Designing a minibinder for an acetolactate synthase small subunit

The target is the acetolactate synthase 2 small subunit from Hahella, or possibly one domain of it.

Target sequence: MNTPAEIHQLQCQFSTQTGAIERLLRMIRVRGYRVQDLQLEMQGEFYQASFSVAGHRSINNLISQIDKLIEVTAIRHVAPQALDKCA

Starting binder sequence: DEMYEYVYRRVKKLIKEVKEKGKAESLEIIAPFDTFPVLSFVLKIVLSHPNISVSISVDDDDNIFVEFYLSKEAQEKNQ

All structures and effects on binding described here come from computation rather than experiment.

What happens with histidine in place of Tyr69, on the binder's third strand? The candidate ranks about level with the starting design, which remains the parent sequence. Tyrosine lies against the target's Gln39 and hydrogen-bonds to it, whereas the shorter histidine makes no lasting contact. That interaction therefore appears dispensable.

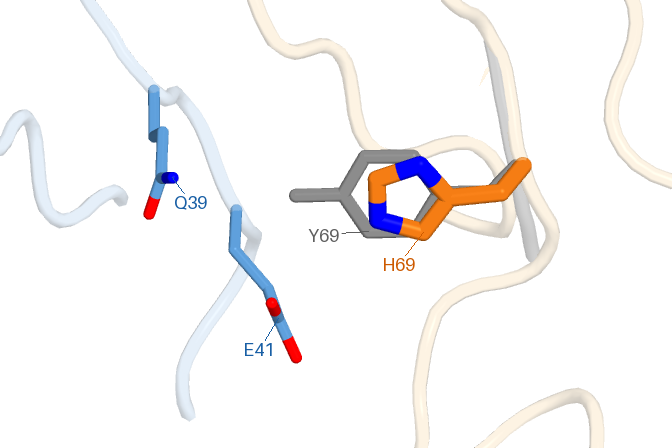
Histidine in place of binder Tyr69 is shown with target Gln39 and Glu41, with the old side chain in gray, the new one in orange and the target residues in blue. The close-ups each come from a single predicted structure, whose polar contacts are dashed; the text counts only contacts that most of the models share.

How does alanine in place of Leu43, in the binder's second helix, fare? Predicted binding hardly changes, and leucine stays. Leucine touches the target's Ile21, Leu38 and Leu40, while alanine reaches only Ile21. Binder Ile56 now meets target Leu38, which may make up for some of the lost hydrophobic contact.

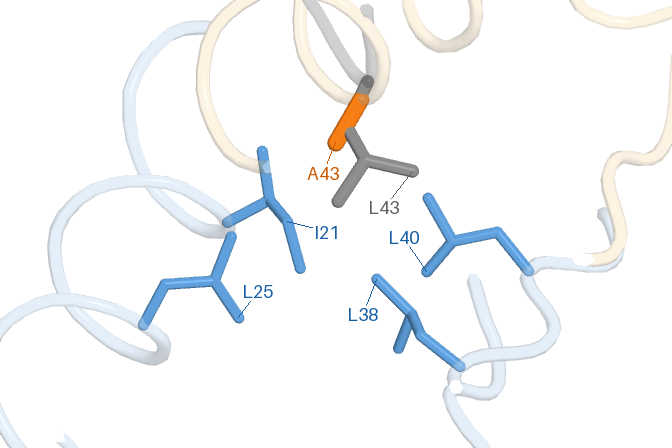
Alanine in place of binder Leu43, with target Ile21, Leu25, Leu38 and Leu40.

What about glycine in place of Leu47, a turn farther along that helix? This candidate is predicted to bind far more weakly and is dropped. Leucine rests against the target's Ile21, Leu40 and Tyr47, with a backbone hydrogen bond to that tyrosine; glycine only grazes target Met42 and Tyr47. The binder also shifts: its Ile56 gains target Leu38, but its Leu39 loses target Val35, its Leu43 loses target Leu38, and its Lys44 loses a salt bridge to target Glu22. A substantial nonpolar side chain probably anchors the helix here, and glycine's flexibility may add to the damage.

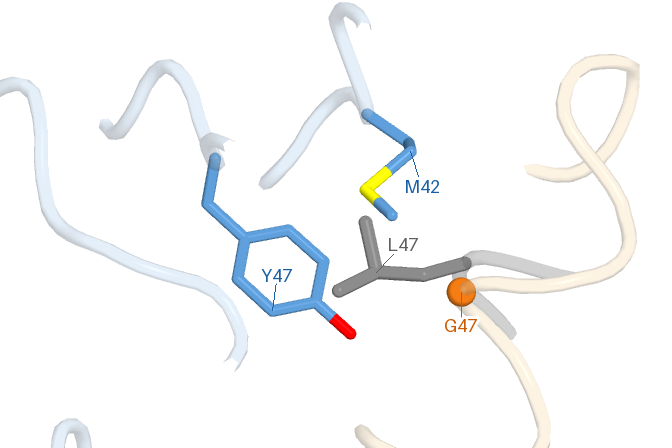
Glycine in place of binder Leu47, with target Met42 and Tyr47 and the old binder overlaid on the new pose.

How does the design respond to glutamine in place of Phe36, early in the binder's second helix? It ranks lower, so phenylalanine is kept. The aromatic ring covers the target's Leu25, Ile28, Arg29 and Val35, of which glutamine retains only Arg29. A polar amide seems a poor match for this largely hydrophobic patch.

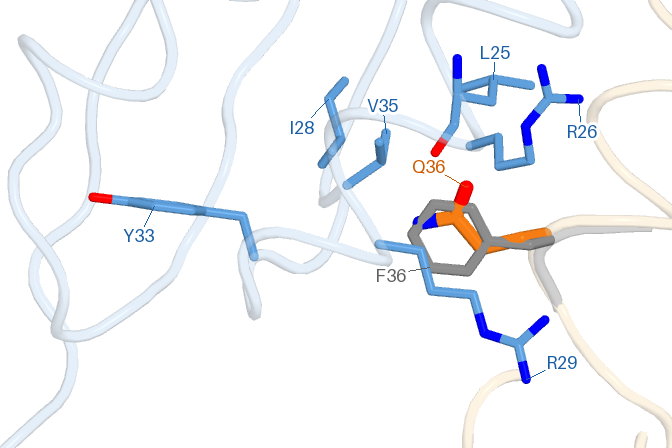
Glutamine in place of binder Phe36, with target residues including Leu25, Ile28, Arg29 and Val35.

What does phenylalanine in place of the binder's Leu43 do? The substitution is computed to be strongly unfavorable and is discarded. The ring keeps leucine's contacts with target Ile21, Leu38 and Leu40 and adds Leu25. However, binder Leu39 comes away from target Val35, and binder Leu47 from target Ile21 and Leu40. Since alanine is tolerated here, the likely problem is excess bulk that displaces neighboring side chains.

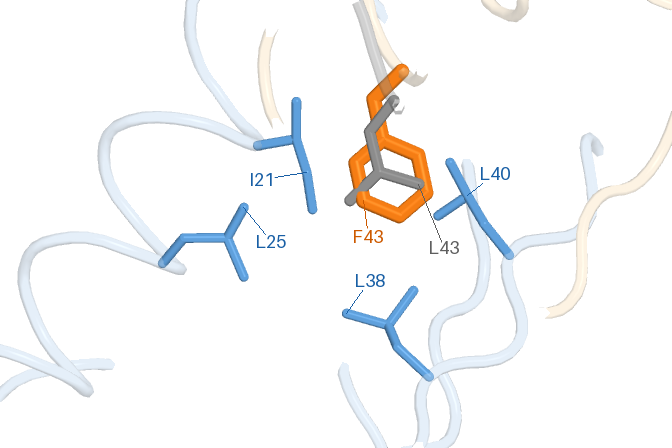
Phenylalanine in place of binder Leu43, with target Ile21, Leu25, Leu38 and Leu40.

What follows from alanine in place of Val58, on the binder's second strand? It is expected to reduce affinity sharply, so valine remains. Both residues make the same backbone-to-backbone hydrogen bond with the target's Gln36, so the contacts do not explain the loss. One possibility is that valine, whose branching at the beta carbon favors extended strands, holds this segment in shape for pairing with the target.

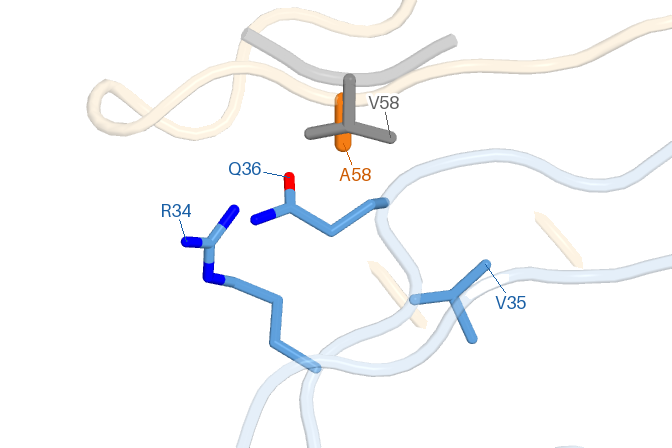
Alanine in place of binder Val58, with target Arg34, Val35 and Gln36.

Does isoleucine in place of Leu39, in the binder's second helix, make a difference? The ranking is essentially unchanged, and the parent sequence stands. The side chain trades contact with target Val35 for target Leu25, while binder Leu47 picks up target Thr18. Exchanging one hydrophobic partner for another appears to be an even trade.

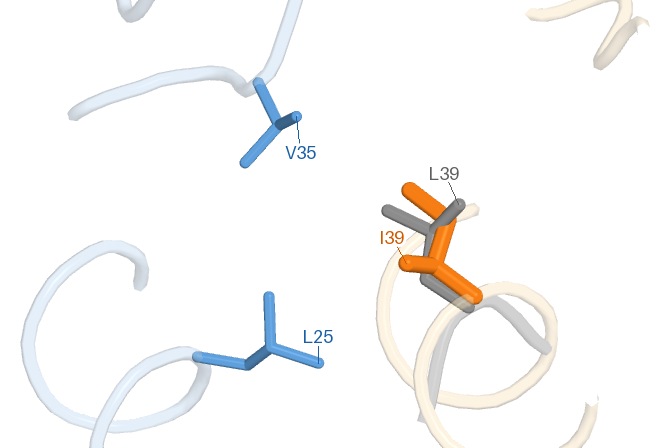
Isoleucine in place of binder Leu39, with target Leu25 and Val35.

What comes of alanine in place of Ser53, on the binder's second strand? This candidate ranks higher and becomes the parent sequence. Alanine lies against the target's Glu41 just as serine does. The new contacts arise elsewhere, between binder Ser71 and target Glu41 and between binder Glu73 and target Gln43. Removing the hydroxyl may let the start of the binder's third helix settle closer to the target.

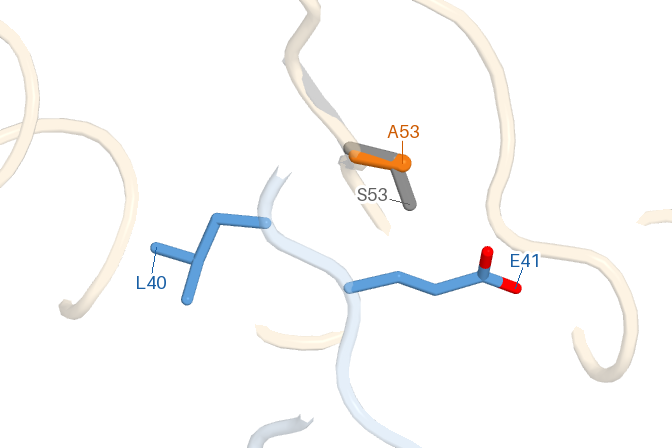
Alanine in place of binder Ser53, with target Leu40 and Glu41.

With Ala53 now in the binder, how does glutamate in place of Tyr8, in its first helix, fare? The computed effect is negligible, and tyrosine stays. Neither residue has a stable contact with the target, which probably explains why replacing an aromatic ring with a negative charge matters so little.

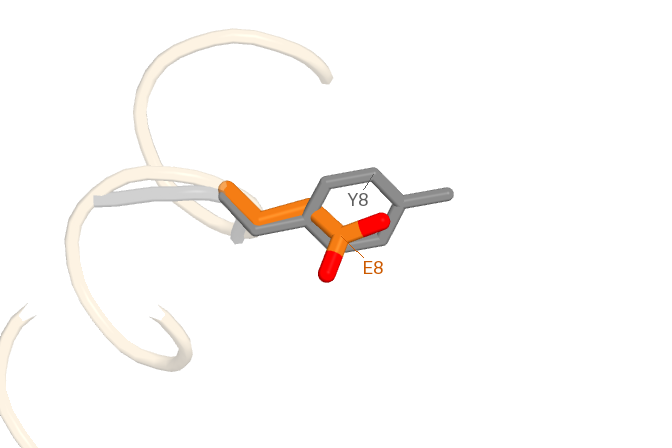
Glutamate in place of binder Tyr8, with no target residue near enough to draw.

What happens with methionine in place of Leu47, back in the binder's second helix? The candidate is predicted to bind more tightly, and the parent sequence now carries both Met47 and Ala53. Methionine preserves the contacts with target Ile21 and Tyr47, including the backbone hydrogen bond, and also reaches target Phe14. Its longer, flexible, nonpolar chain seems to fill this hydrophobic site better, which is consistent with the large predicted loss when glycine leaves it empty.

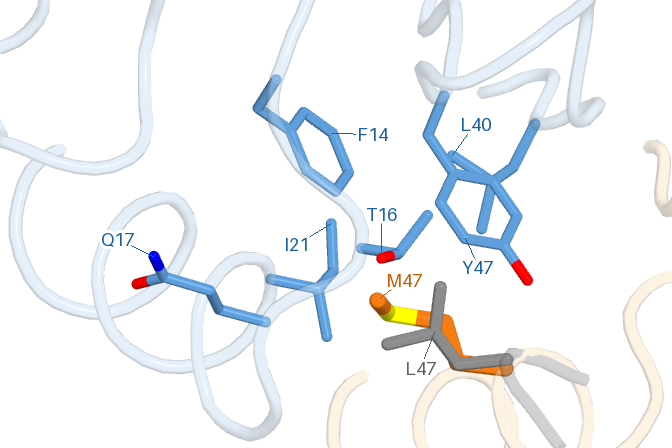
Methionine in place of binder Leu47, with target residues including Phe14, Ile21, Leu40 and Tyr47.

How about arginine in place of Lys13, in the binder's first helix? It ranks alongside the parent sequence and is not adopted. The positive charge is conserved, and neither side chain engages the target in any sustained way.

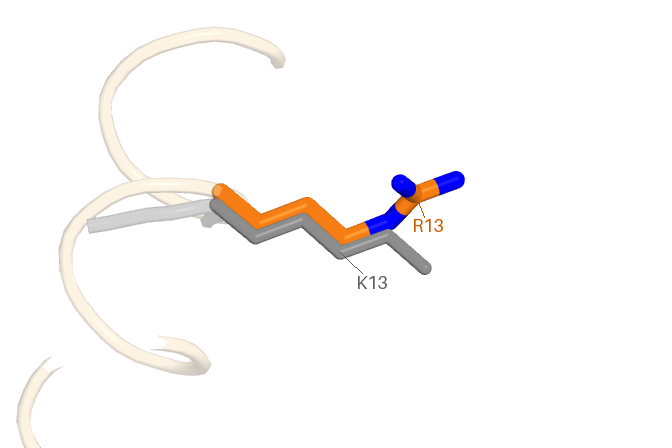
Arginine in place of binder Lys13, with no target residue close enough to appear.

Does aspartate in place of Glu5, in the same binder helix, alter the prediction? Expected affinity stays much the same, so glutamate is retained. The substitution shortens an acidic side chain that has no steady partner on the target before or after.

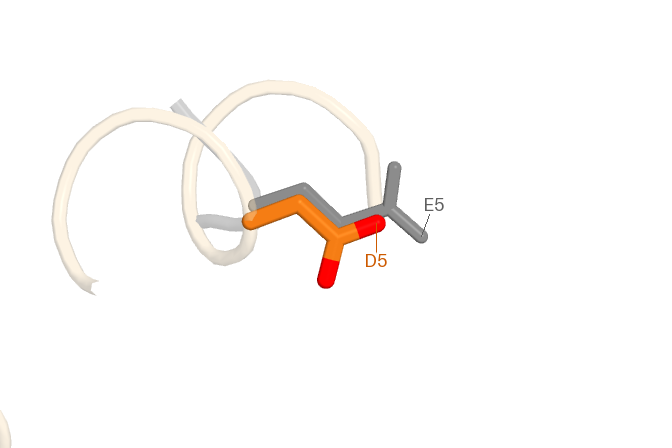
Aspartate in place of binder Glu5, with no target residue within drawing range.

What is the effect of threonine in place of the binder's Val11, also in the first helix? It is computed to be roughly neutral and is not carried forward. Threonine resembles valine in shape, with a hydroxyl where valine has a methyl group, and neither holds a contact with the target.

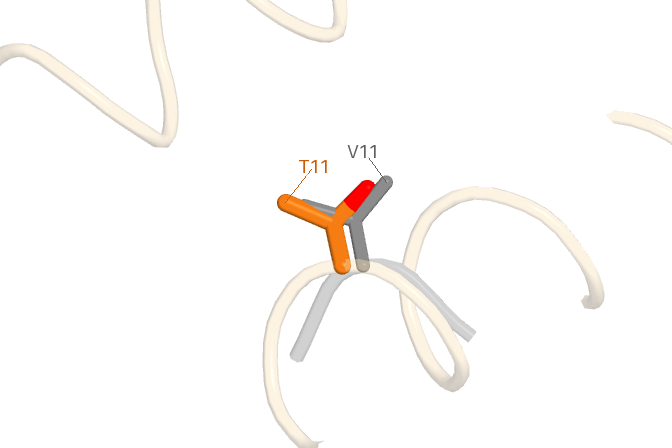
Threonine in place of binder Val11, with the target too distant to be shown.

What about lysine in place of Asp34, in the loop before the binder's second helix? The ranking scarcely moves, and aspartate stays. Aspartate forms a salt bridge with the target's Arg29, while lysine finds no regular partner. Even reversing the charge is tolerated, perhaps because water competes well for these groups and leaves the bridge with little net value.

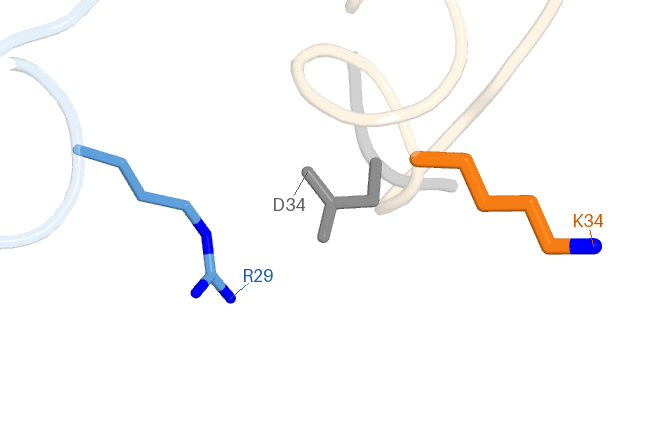
Lysine in place of binder Asp34, with target Arg29.

How does valine in place of Ser57, on the binder's second strand, compare with the parent sequence? The two are predicted to bind about equally, so serine is kept. Either residue only brushes the target's Gln36 and Asp37, which seem to offer little for the added nonpolar surface to bury itself against.

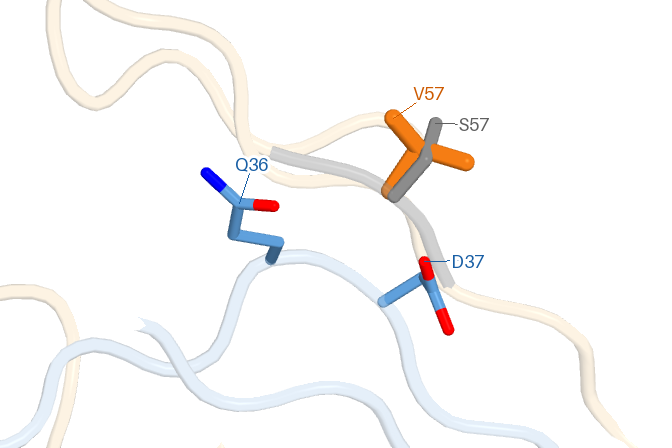
Valine in place of binder Ser57, with target Gln36 and Asp37.

What does leucine in place of Lys44, in the binder's second helix, do? It leaves computed affinity about where it is, and lysine remains. Lysine lies along the target's Glu22 and forms a salt bridge with it. Leucine gives up the bridge but still touches that glutamate and also meets target Ile21, so hydrophobic contact may compensate for the lost charge pair.

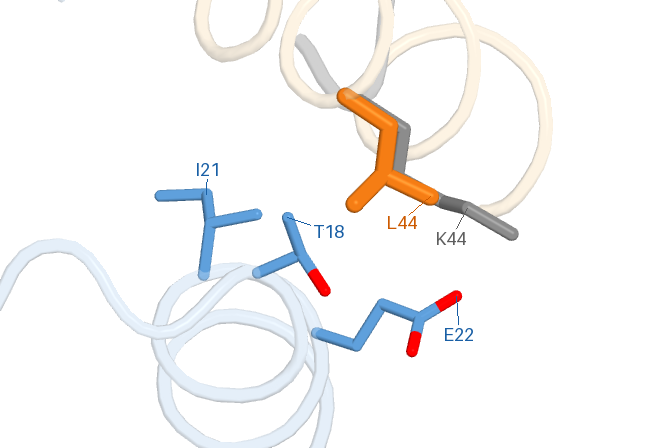
Leucine in place of binder Lys44, with target Thr18, Ile21 and Glu22.

Where does glutamate in place of the binder's Asp34 rank? It comes out about even with the parent sequence and is set aside. The longer acid preserves the salt bridge to target Arg29, and binder Met47 gains a contact with target Thr16. Together with the lysine result, this suggests that the loop position is fairly indifferent to length and charge.

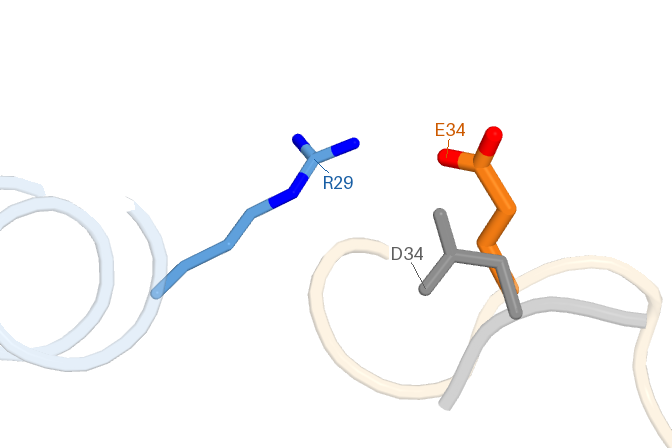
Glutamate in place of binder Asp34, with target Arg29.

What happens with isoleucine in place of Val58, on the binder's second strand? No appreciable change in binding is predicted, and valine is retained. The backbone hydrogen bond with target Gln36 persists, as it does with alanine. Isoleucine shares valine's beta branching, so this outcome supports the inference that strand preference or side-chain bulk is what alanine lacks.

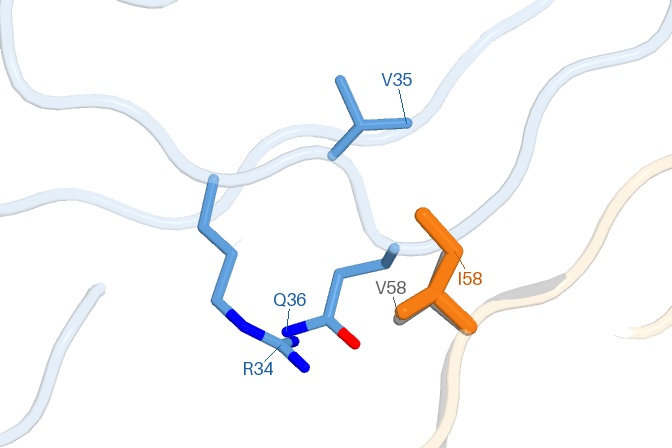
Isoleucine in place of binder Val58, with target Arg34, Val35 and Gln36.

The best design overall has alanine in place of Ser53 and methionine in place of Leu47. It ranks far higher than the starting binder, and its interface is predicted with confidence.

Final binder sequence: DEMYEYVYRRVKKLIKEVKEKGKAESLEIIAPFDTFPVLSFVLKIVMSHPNIAVSISVDDDDNIFVEFYLSKEAQEKNQ

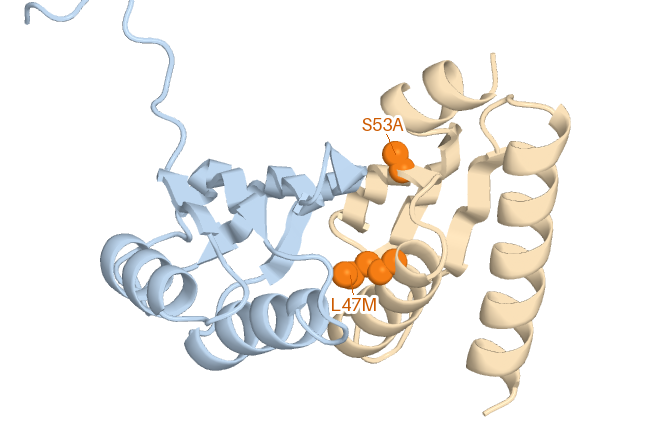
The whole final complex, with the target in pale blue, the binder in pale orange and the substituted binder side chains, Met47 and Ala53, as orange spheres.

The predictions favor a binder that lays a hydrophobic helix face on this target and pairs a strand beside it. On the binder's helix, position 47 does best with methionine reaching toward target Phe14, Ile21 and Tyr47, and position 36 prefers phenylalanine to glutamine over target Leu25, Ile28 and Val35. Binder position 43 accepts leucine or alanine. On the strand, binder Val54, Ile56 and Val58 make backbone hydrogen bonds with target Leu40, Leu38 and Gln36, respectively. There the predictions favor beta-branched valine or isoleucine at binder position 58 and alanine over serine at 53.

The binder substitutions to avoid, by these predictions, are glycine at 47, glutamine at 36, phenylalanine at 43 and alanine at 58. The tested positions in the binder's first helix matter little, and the salt bridges to target Arg29 and Glu22 and the hydrogen bond to target Gln39 can each be given up individually with little computed effect. Well-fitted nonpolar side chains and a well-formed pairing strand appear to count for more.